# Editing an antibody Fv against a bacterial toxin

The surface that this antibody Fv covers on its target, a bacterial toxin, includes a loop carrying a tyrosine and a proline, a helix that displays leucines among basic residues, and a positively charged stretch near the C-terminus. All structures here are predicted, and every verdict on binding is computed from them rather than measured.

Target sequence: MKTYSWDTKKNETLKKLRGISFEEIVYYLSAGHLMDVIDNNKYPDQSIFVIEMNKYIYLVPFKETENQITLITIFKSRKATKKYLKSRK

Starting Fv: VH: EVQLVESGGGLVQPGGSLRLSCAASGFSISSYKMSWVRQAPGKGLEWVASIWPSAGQIDYADSVKGRFTISADTSKNTAYLQMNSLRAEDTAVYYCARDDSDIRGMDLWGQGTLVTVSS VL: DIQMTQSPSSLSASVGDRVTITCRASQDIEAHLAWYQQKPGKAPKLLIYSAFFLQSGVPSRFSGSGSGTDFTLTISSLQPEDFATYYCQQDDSSLLTFGQGTKVEIK

Backbone model:
Amino acid sequence: MKTYSWDTKKNETLKKLRGISFEEIVYYLSAGHLMDVIDNNKYPDQSIFVIEMNKYIYLVPFKETENQITLITIFKSRKATKKYLKSRK
Amino acid sequence: EVQLVESGGGLVQPGGSLRLSCAASGFSISSYKMSWVRQAPGKGLEWVASIWPSAGQIDYADSVKGRFTISADTSKNTAYLQMNSLRAEDTAVYYCARDDSDIRGMDLWGQGTLVTVSS
Amino acid sequence: DIQMTQSPSSLSASVGDRVTITCRASQDIEAHLAWYQQKPGKAPKLLIYSAFFLQSGVPSRFSGSGSGTDFTLTISSLQPEDFATYYCQQDDSSLLTFGQGTKVEIK
Repeated sequence: MKTYSWDTKKNETLKKLRGISFEEIVYYLSAGHLMDVIDNNKYPDQSIFVIEMNKYIYLVPFKETENQITLITIFKSRKATKKYLKSRK
Repeated sequence: EVQLVESGGGLVQPGGSLRLSCAASGFSISSYKMSWVRQAPGKGLEWVASIWPSAGQIDYADSVKGRFTISADTSKNTAYLQMNSLRAEDTAVYYCARDDSDIRGMDLWGQGTLVTVSS
Repeated sequence: DIQMTQSPSSLSASVGDRVTITCRASQDIEAHLAWYQQKPGKAPKLLIYSAFFLQSGVPSRFSGSGSGTDFTLTISSLQPEDFATYYCQQDDSSLLTFGQGTKVEIK
């Protein structure tokens, strides 16, 4: 069973400046809001969770080992929102 | 302490070649993207090339494609920039930098090495 | 290539002033932007990554904002040691590009 981890200072910055947290990401992953997992061609040591939250797509780069998933950051993506949610009318 | 040290700069005539080295200490270059960034006298920063040694992924700026080759020797913990067919506009201070994928920025830079291309 | 345009090219300000530098990308780069400080004769130093995260050891008077194409670096109360040139840099593409730089001079 894998555990989630992240940088605590980065999480506090995300909460303060963007109103989002890695705890919320874990919650949305467990609640079945994962739309896709894609490769990160800019940082090949990472993959990206594609998560729907409040009608937007959030991209969450992560690293994975046998025992641990490390969440790197969270960002809202207008490009991914158009791609993954454009068929919802 | 983590450190990057560039070497190999100097004076060369147009059409000549130089090889720059970027020796890393305190960390393994295999865990990072290594980049070369140059700065012509009195000018801004220009990215030149990057390598992910562990993945073998390499990217070049258009201005140097076909003339410059970036490489890495992880056993020596050193990145290299082979510069061929040098032109006057290649005159610059050449920095190497480490790009940490957790940060997504060049968080460690060397002191730079000067390359002068002049007849 | 993604072009990065900074404004202004240079500015002069007094100690204690609020300074704002802007960076515009030629296409949507989401939040894939870093800010660097470079003092004369020195290598650049990372200040801000991913548009708004403050790098370790950087004073809290520095902050970054923006997403998409328009980004801002703010120095809330300019100090004498903030005399430097500032560069933005995008990493939305594996082909990295820098803005042309903004020189900040202390009056």

Binder residues carry H: for the heavy chain or L: for the light chain, and residues without a prefix belong to the toxin. Numbering is sequential along each chain, not by an antibody scheme. Each step edits the working design, the best so far, and is compared with it.

## Step 1: L:F52L

L:F52, in CDR-L2, lies against T13, L14, L17 and R18 on the toxin's helix. Replacing it with leucine is predicted to weaken binding. Leucine still reaches L17 and R18 but loses T13 and L14, which suggests that the broader ring is needed to span this patch.

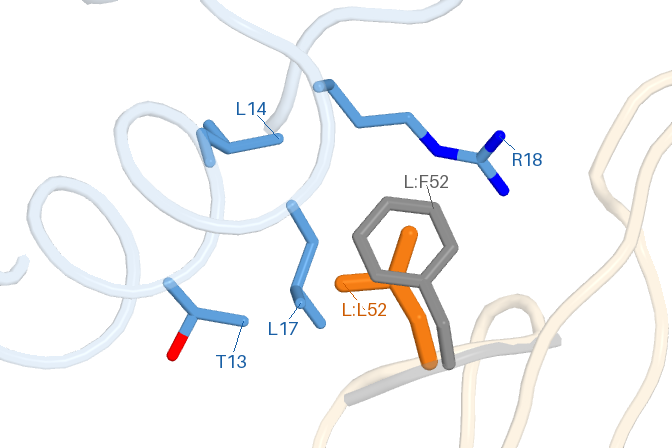
L:F52L beside T13, L14, L17 and R18, with the old side chain in gray, the new one in orange and toxin residues in blue. The close-ups each come from a single predicted structure, whose polar contacts are dashed; the text goes by what most predictions agree on, which may be fewer bonds.

## Step 2: L:F53D

The neighboring L:F53 covers K10, T13 and L14 on the same helix. The predicted effect of aspartate here is negative. It forms a salt bridge with K10 but leaves T13 and L14, and the backbone of H:D102 loses its hydrogen bond to K10. The charge pair apparently cannot repay the lost nonpolar contact.

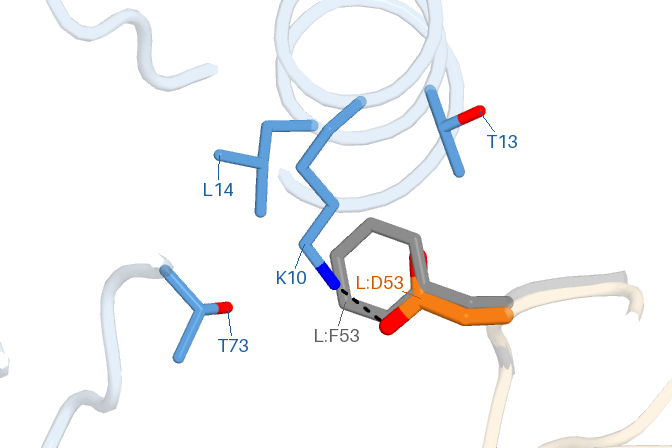
L:F53D with K10, T13, L14 and T73.

## Step 3: H:R104V and L:F53Q

H:R104, in CDR-H3, rests on Y43 and P61 and hydrogen-bonds to Q46. It becomes valine, while the helix-facing L:F53 becomes glutamine. Together the edits are predicted to be strongly deleterious. The Fv can no longer be placed reliably on the toxin, so new contacts cannot be read, and neither edit can take the blame alone.

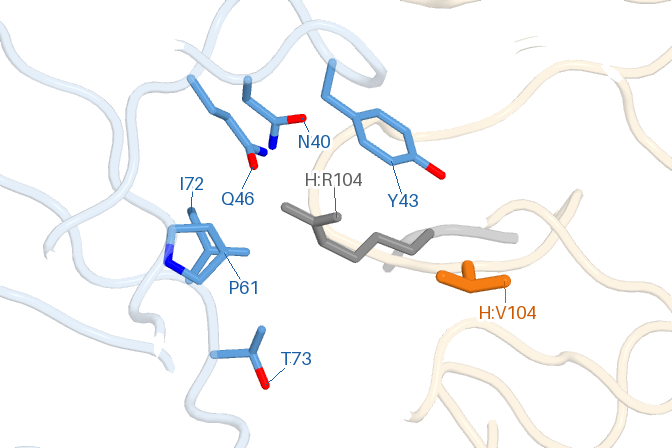
H:R104V near Y43, Q46 and P61, with the variant laid onto the working design's pose.

## Step 4: H:R104I

This time only H:R104 changes, putting isoleucine where arginine meets Y43, Q46 and P61. Binding is predicted to weaken. Isoleucine keeps Y43 but loses P61 and Q46, and Y43 trades a hydrogen bond with L:D91 for one with H:D99. A short, branched side chain may lack the reach this site needs.

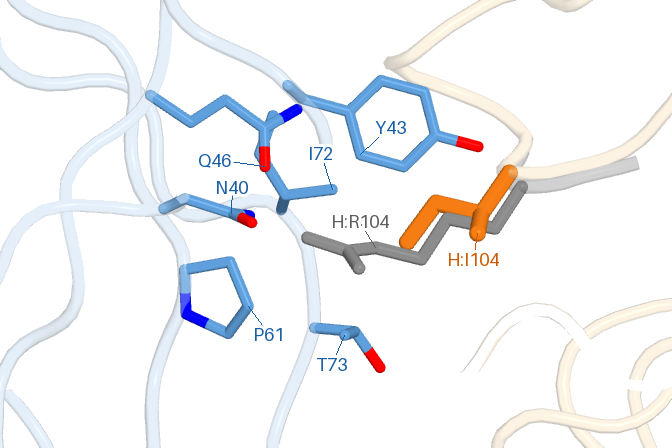
H:R104I among Y43, Q46, P61 and I72.

## Step 5: L:F53W

Tryptophan enlarges the ring that L:F53 lays over K10, T13 and L14. The edit is predicted to be deleterious. The new ring touches the same residues, but L:F52 loses L14 and L:D92 loses its salt bridge with K42, even as L:E30 gains hydrogen bonds to the toxin backbone. The larger ring may crowd its aromatic neighbor.

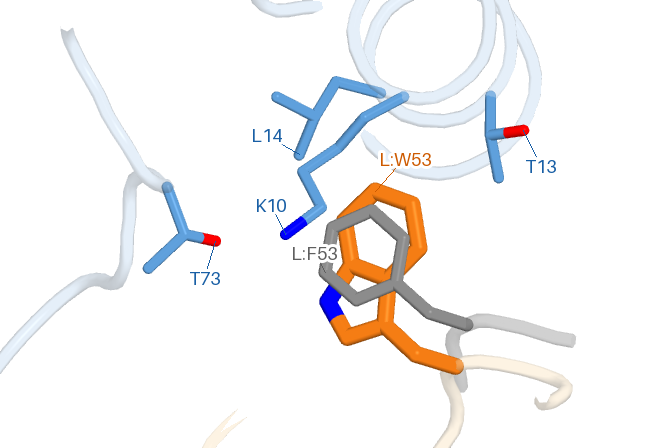
L:F53W against K10, T13 and L14.

## Step 6: H:S101L

H:S101, in CDR-H3, sits against Y43 and hydrogen-bonds to D45 and Q46, also engaging Q46 through its backbone. Leucine is predicted to weaken binding greatly. No dependable binding arrangement emerges, so the cause is uncertain, but a bulky hydrocarbon is probably a poor substitute for a small hydroxyl among polar partners.

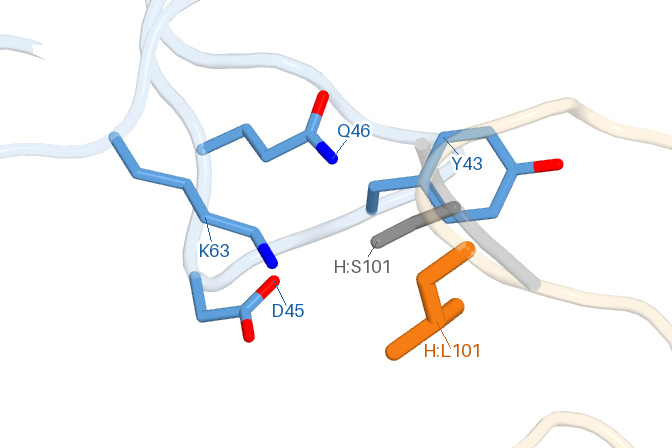
H:S101L with Y43, D45, Q46 and K63.

## Step 7: H:R104M

Methionine now replaces the arginine that contacts Y43, P61 and Q46. The predicted effect is positive, and H:R104M enters the working design.

Methionine gives up the bond to Q46 but retains Y43 and P61. H:D99 gains contact and a hydrogen bond with Y43, and H:K33 bonds to the backbone of K42. Compared with isoleucine and arginine, methionine seems to offer reach without charge. The L:D92 salt bridge with K42 disappears here too, so its loss alone is a poor guide to the outcome.

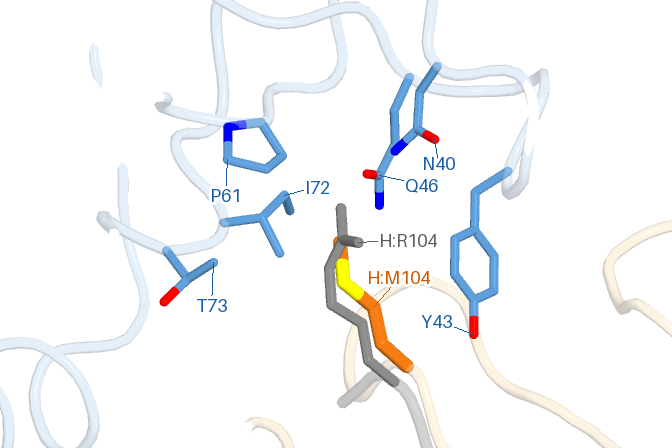
H:R104M among Y43, Q46, P61 and I72.

## Step 8: H:Q57I and L:E30D

H:Q57, in CDR-H2, hydrogen-bonds to the backbone of N41. L:E30, in CDR-L1, lies along F75, S77 and K79 and bonds to S77. Changing them to isoleucine and aspartate has a strongly negative predicted effect. The modelled placement is too uncertain to interpret. Isoleucine's side chain cannot hydrogen-bond and aspartate has less reach, so either edit could contribute.

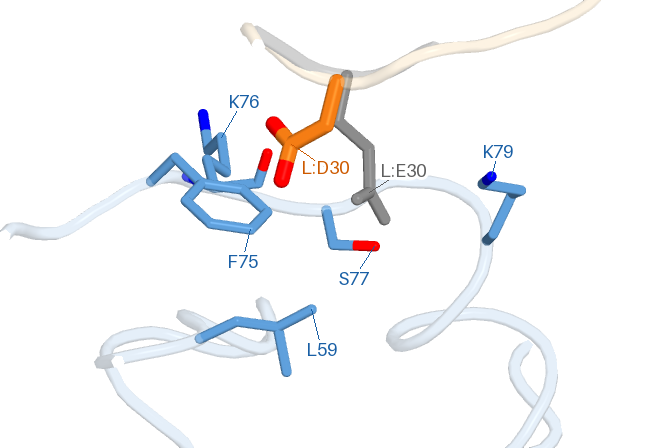
L:E30D near F75, S77 and K79, with the variant laid onto the working design's pose.

## Step 9: H:S101L and L:F53L

In the working design, H:S101 touches Y43 and bonds to D45, K63 and, through its backbone, Q46, while L:F53 covers K10, T13 and L14. Leucine at both positions is predicted to be highly deleterious. The Fv docks differently, with H:L101 at K10, T13 and R18, and L:L53 at K63 and I72. The original fit appears disrupted, though this step cannot separate the two edits.

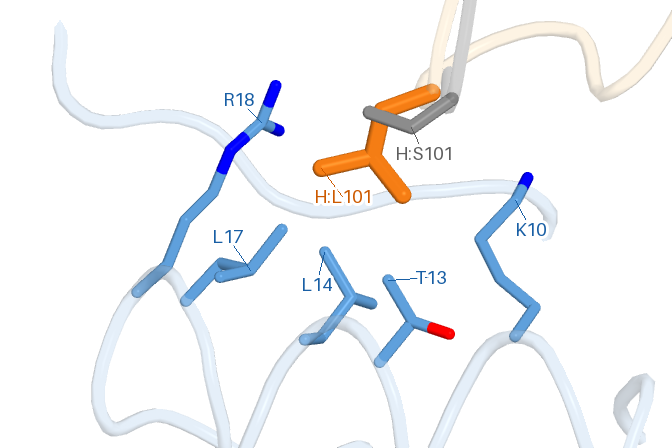
H:S101L near K10, T13 and R18, with the earlier binder laid onto the variant's pose.

## Step 10: L:S94R

L:S94, in CDR-L3, only grazes K42. Arginine here is predicted to strengthen binding and is carried forward. It lies against N41 and K42, and H:Q57 gains contact with P44. No new salt bridge appears, so the benefit probably comes from a long side chain covering more of the loop.

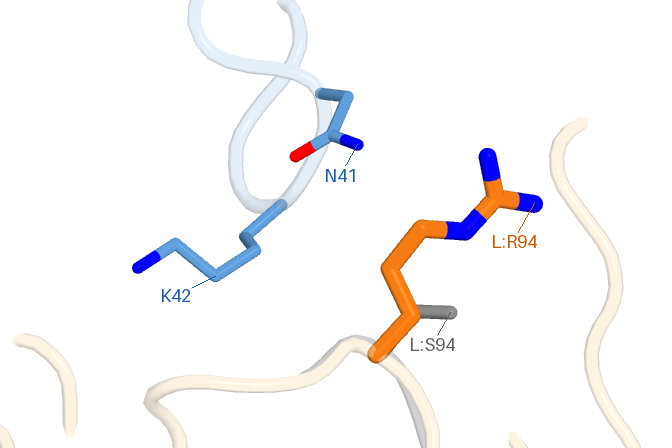
L:S94R beside N41 and K42.

## Step 11: H:W52F and L:A31E

H:W52, in CDR-H2, rests on Y43, P44 and D45, and L:A31, in CDR-L1, touches F75. They become phenylalanine and glutamate. The pair is predicted to be beneficial, and both edits join the working design.

H:F52 keeps P44 and D45 but releases Y43, while L:E31 keeps F75 and adds a salt bridge with R18. Elsewhere, H:M104 reaches F75 and H:S101 settles against Q46, though L:H32 loses its bond to K42. The new charge pair is a plausible explanation, but neither edit is tested alone.

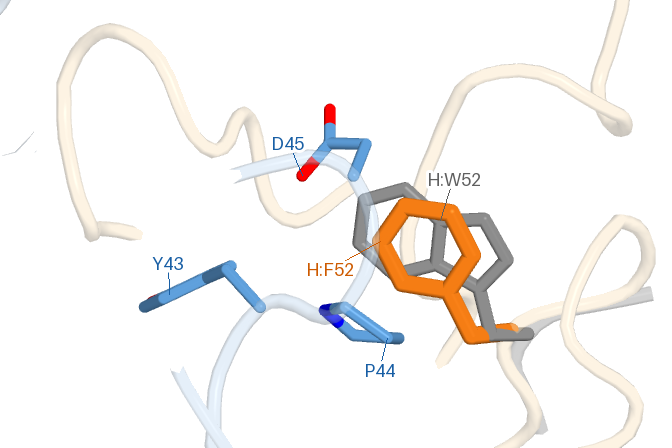
H:W52F with Y43, P44 and D45.

## Step 12: H:S101L

Leucine is tried again at H:S101, which now nestles against Y43 and Q46 and offers its hydroxyl to D45 and K63. Predicted binding weakens sharply. Leucine preserves the Y43 contact and the backbone bond to Q46, but the hydrogen bonds to D45 and K63 vanish. This supports the inference that the site needs a small, polar side chain.

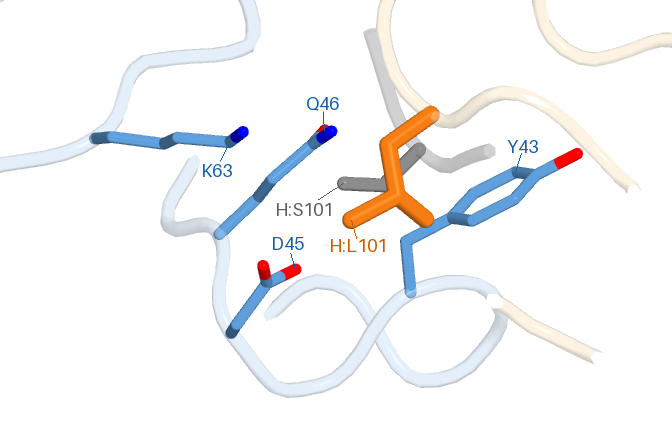
H:S101L amid Y43, D45, Q46 and K63.

## Step 13: L:I29G

L:I29, in CDR-L1, makes only marginal contact with K79. Removing its side chain is predicted to be deleterious. Glycine is just as peripheral, but the adjacent L:E30 loses its hydrogen bonds to the backbone of R78 and K79, and H:S101 fits less closely against Q46. Isoleucine may support the shape of CDR-L1, which flexible glycine would loosen.

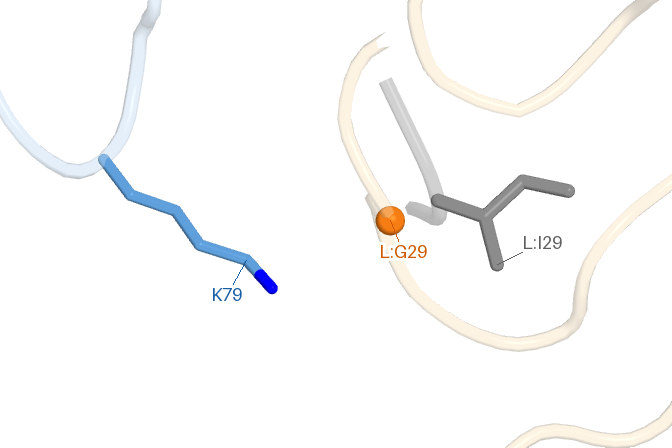
L:I29G near K79.

## Step 14: H:G105Y

H:G105, in CDR-H3, just brushes Y43. With tyrosine in its place, the predicted effect is negative. The ring adds no substantial contact. The backbone of H:M104 gains a bond to Y43, but L:D91 loses its own, and H:S101 eases away from Q46. The added bulk may disturb CDR-H3 for little return.

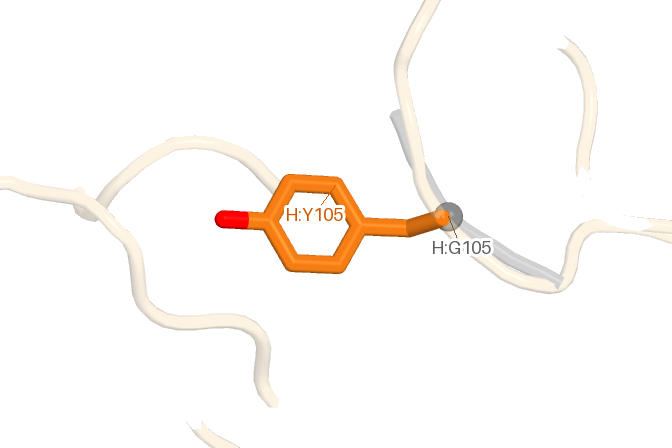
H:G105Y, with no toxin residue close enough to be drawn.

## Step 15: L:D91S

L:D91, in CDR-L3, hydrogen-bonds to Y43 and, through its backbone, to K42. Serine is predicted to be roughly neutral, and the working design keeps aspartate. Serine scarcely meets either residue, but L:H32 and the backbone of L:D92 gain bonds to K42, which may compensate. L:E30 loses the same bonds as in step 13, so that loss alone is unlikely to explain the glycine result.

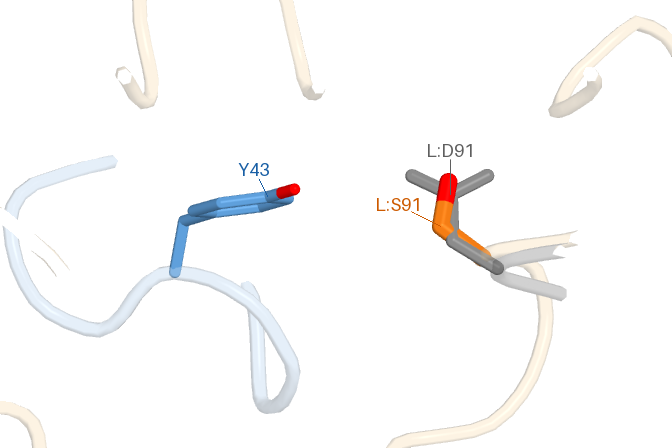
L:D91S beside Y43.

## The final design

The best design overall comes from step 11 and carries H:W52F, H:R104M, L:A31E and L:S94R. It is predicted to bind far better than the starting Fv, and its interface is modelled with confidence.

Final Fv: VH: EVQLVESGGGLVQPGGSLRLSCAASGFSISSYKMSWVRQAPGKGLEWVASIFPSAGQIDYADSVKGRFTISADTSKNTAYLQMNSLRAEDTAVYYCARDDSDIMGMDLWGQGTLVTVSS VL: DIQMTQSPSSLSASVGDRVTITCRASQDIEEHLAWYQQKPGKAPKLLIYSAFFLQSGVPSRFSGSGSGTDFTLTISSLQPEDFATYYCQQDDSRLLTFGQGTKVEIK

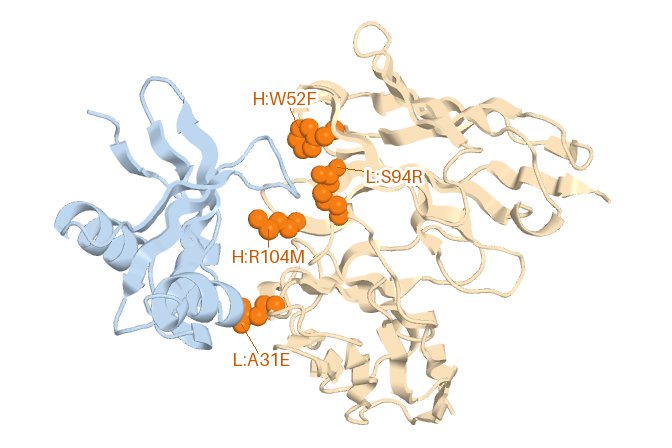
The final complex, with the toxin in pale blue, the Fv in pale orange and side chains that differ from the start as orange spheres.

## What this toxin wants from a binder

Around the Y43 loop, the predictions favor a small hydrogen-bonding serine at H:101 and a long, uncharged side chain at H:104 that reaches both Y43 and P61. An aromatic ring at H:52 covers P44 and D45, and arginine at L:94 extends the interface over N41 and K42.

On the helix from K10 to R18, they favor phenylalanine at both L:52 and L:53. Acidic side chains meet the toxin's basic residues, pairing L:E31 with R18, H:D102 with K63, L:D28 with R78 and L:D92 with K79, although none of these pairs is tested in isolation.

The predictions argue most strongly against nonpolar bulk at H:101. They also disfavor a short, branched residue at H:104, replacing either CDR-L2 phenylalanine with the alternatives tried, and drastic size changes at L:29 or H:105, which may shape their loops while hardly contacting the toxin.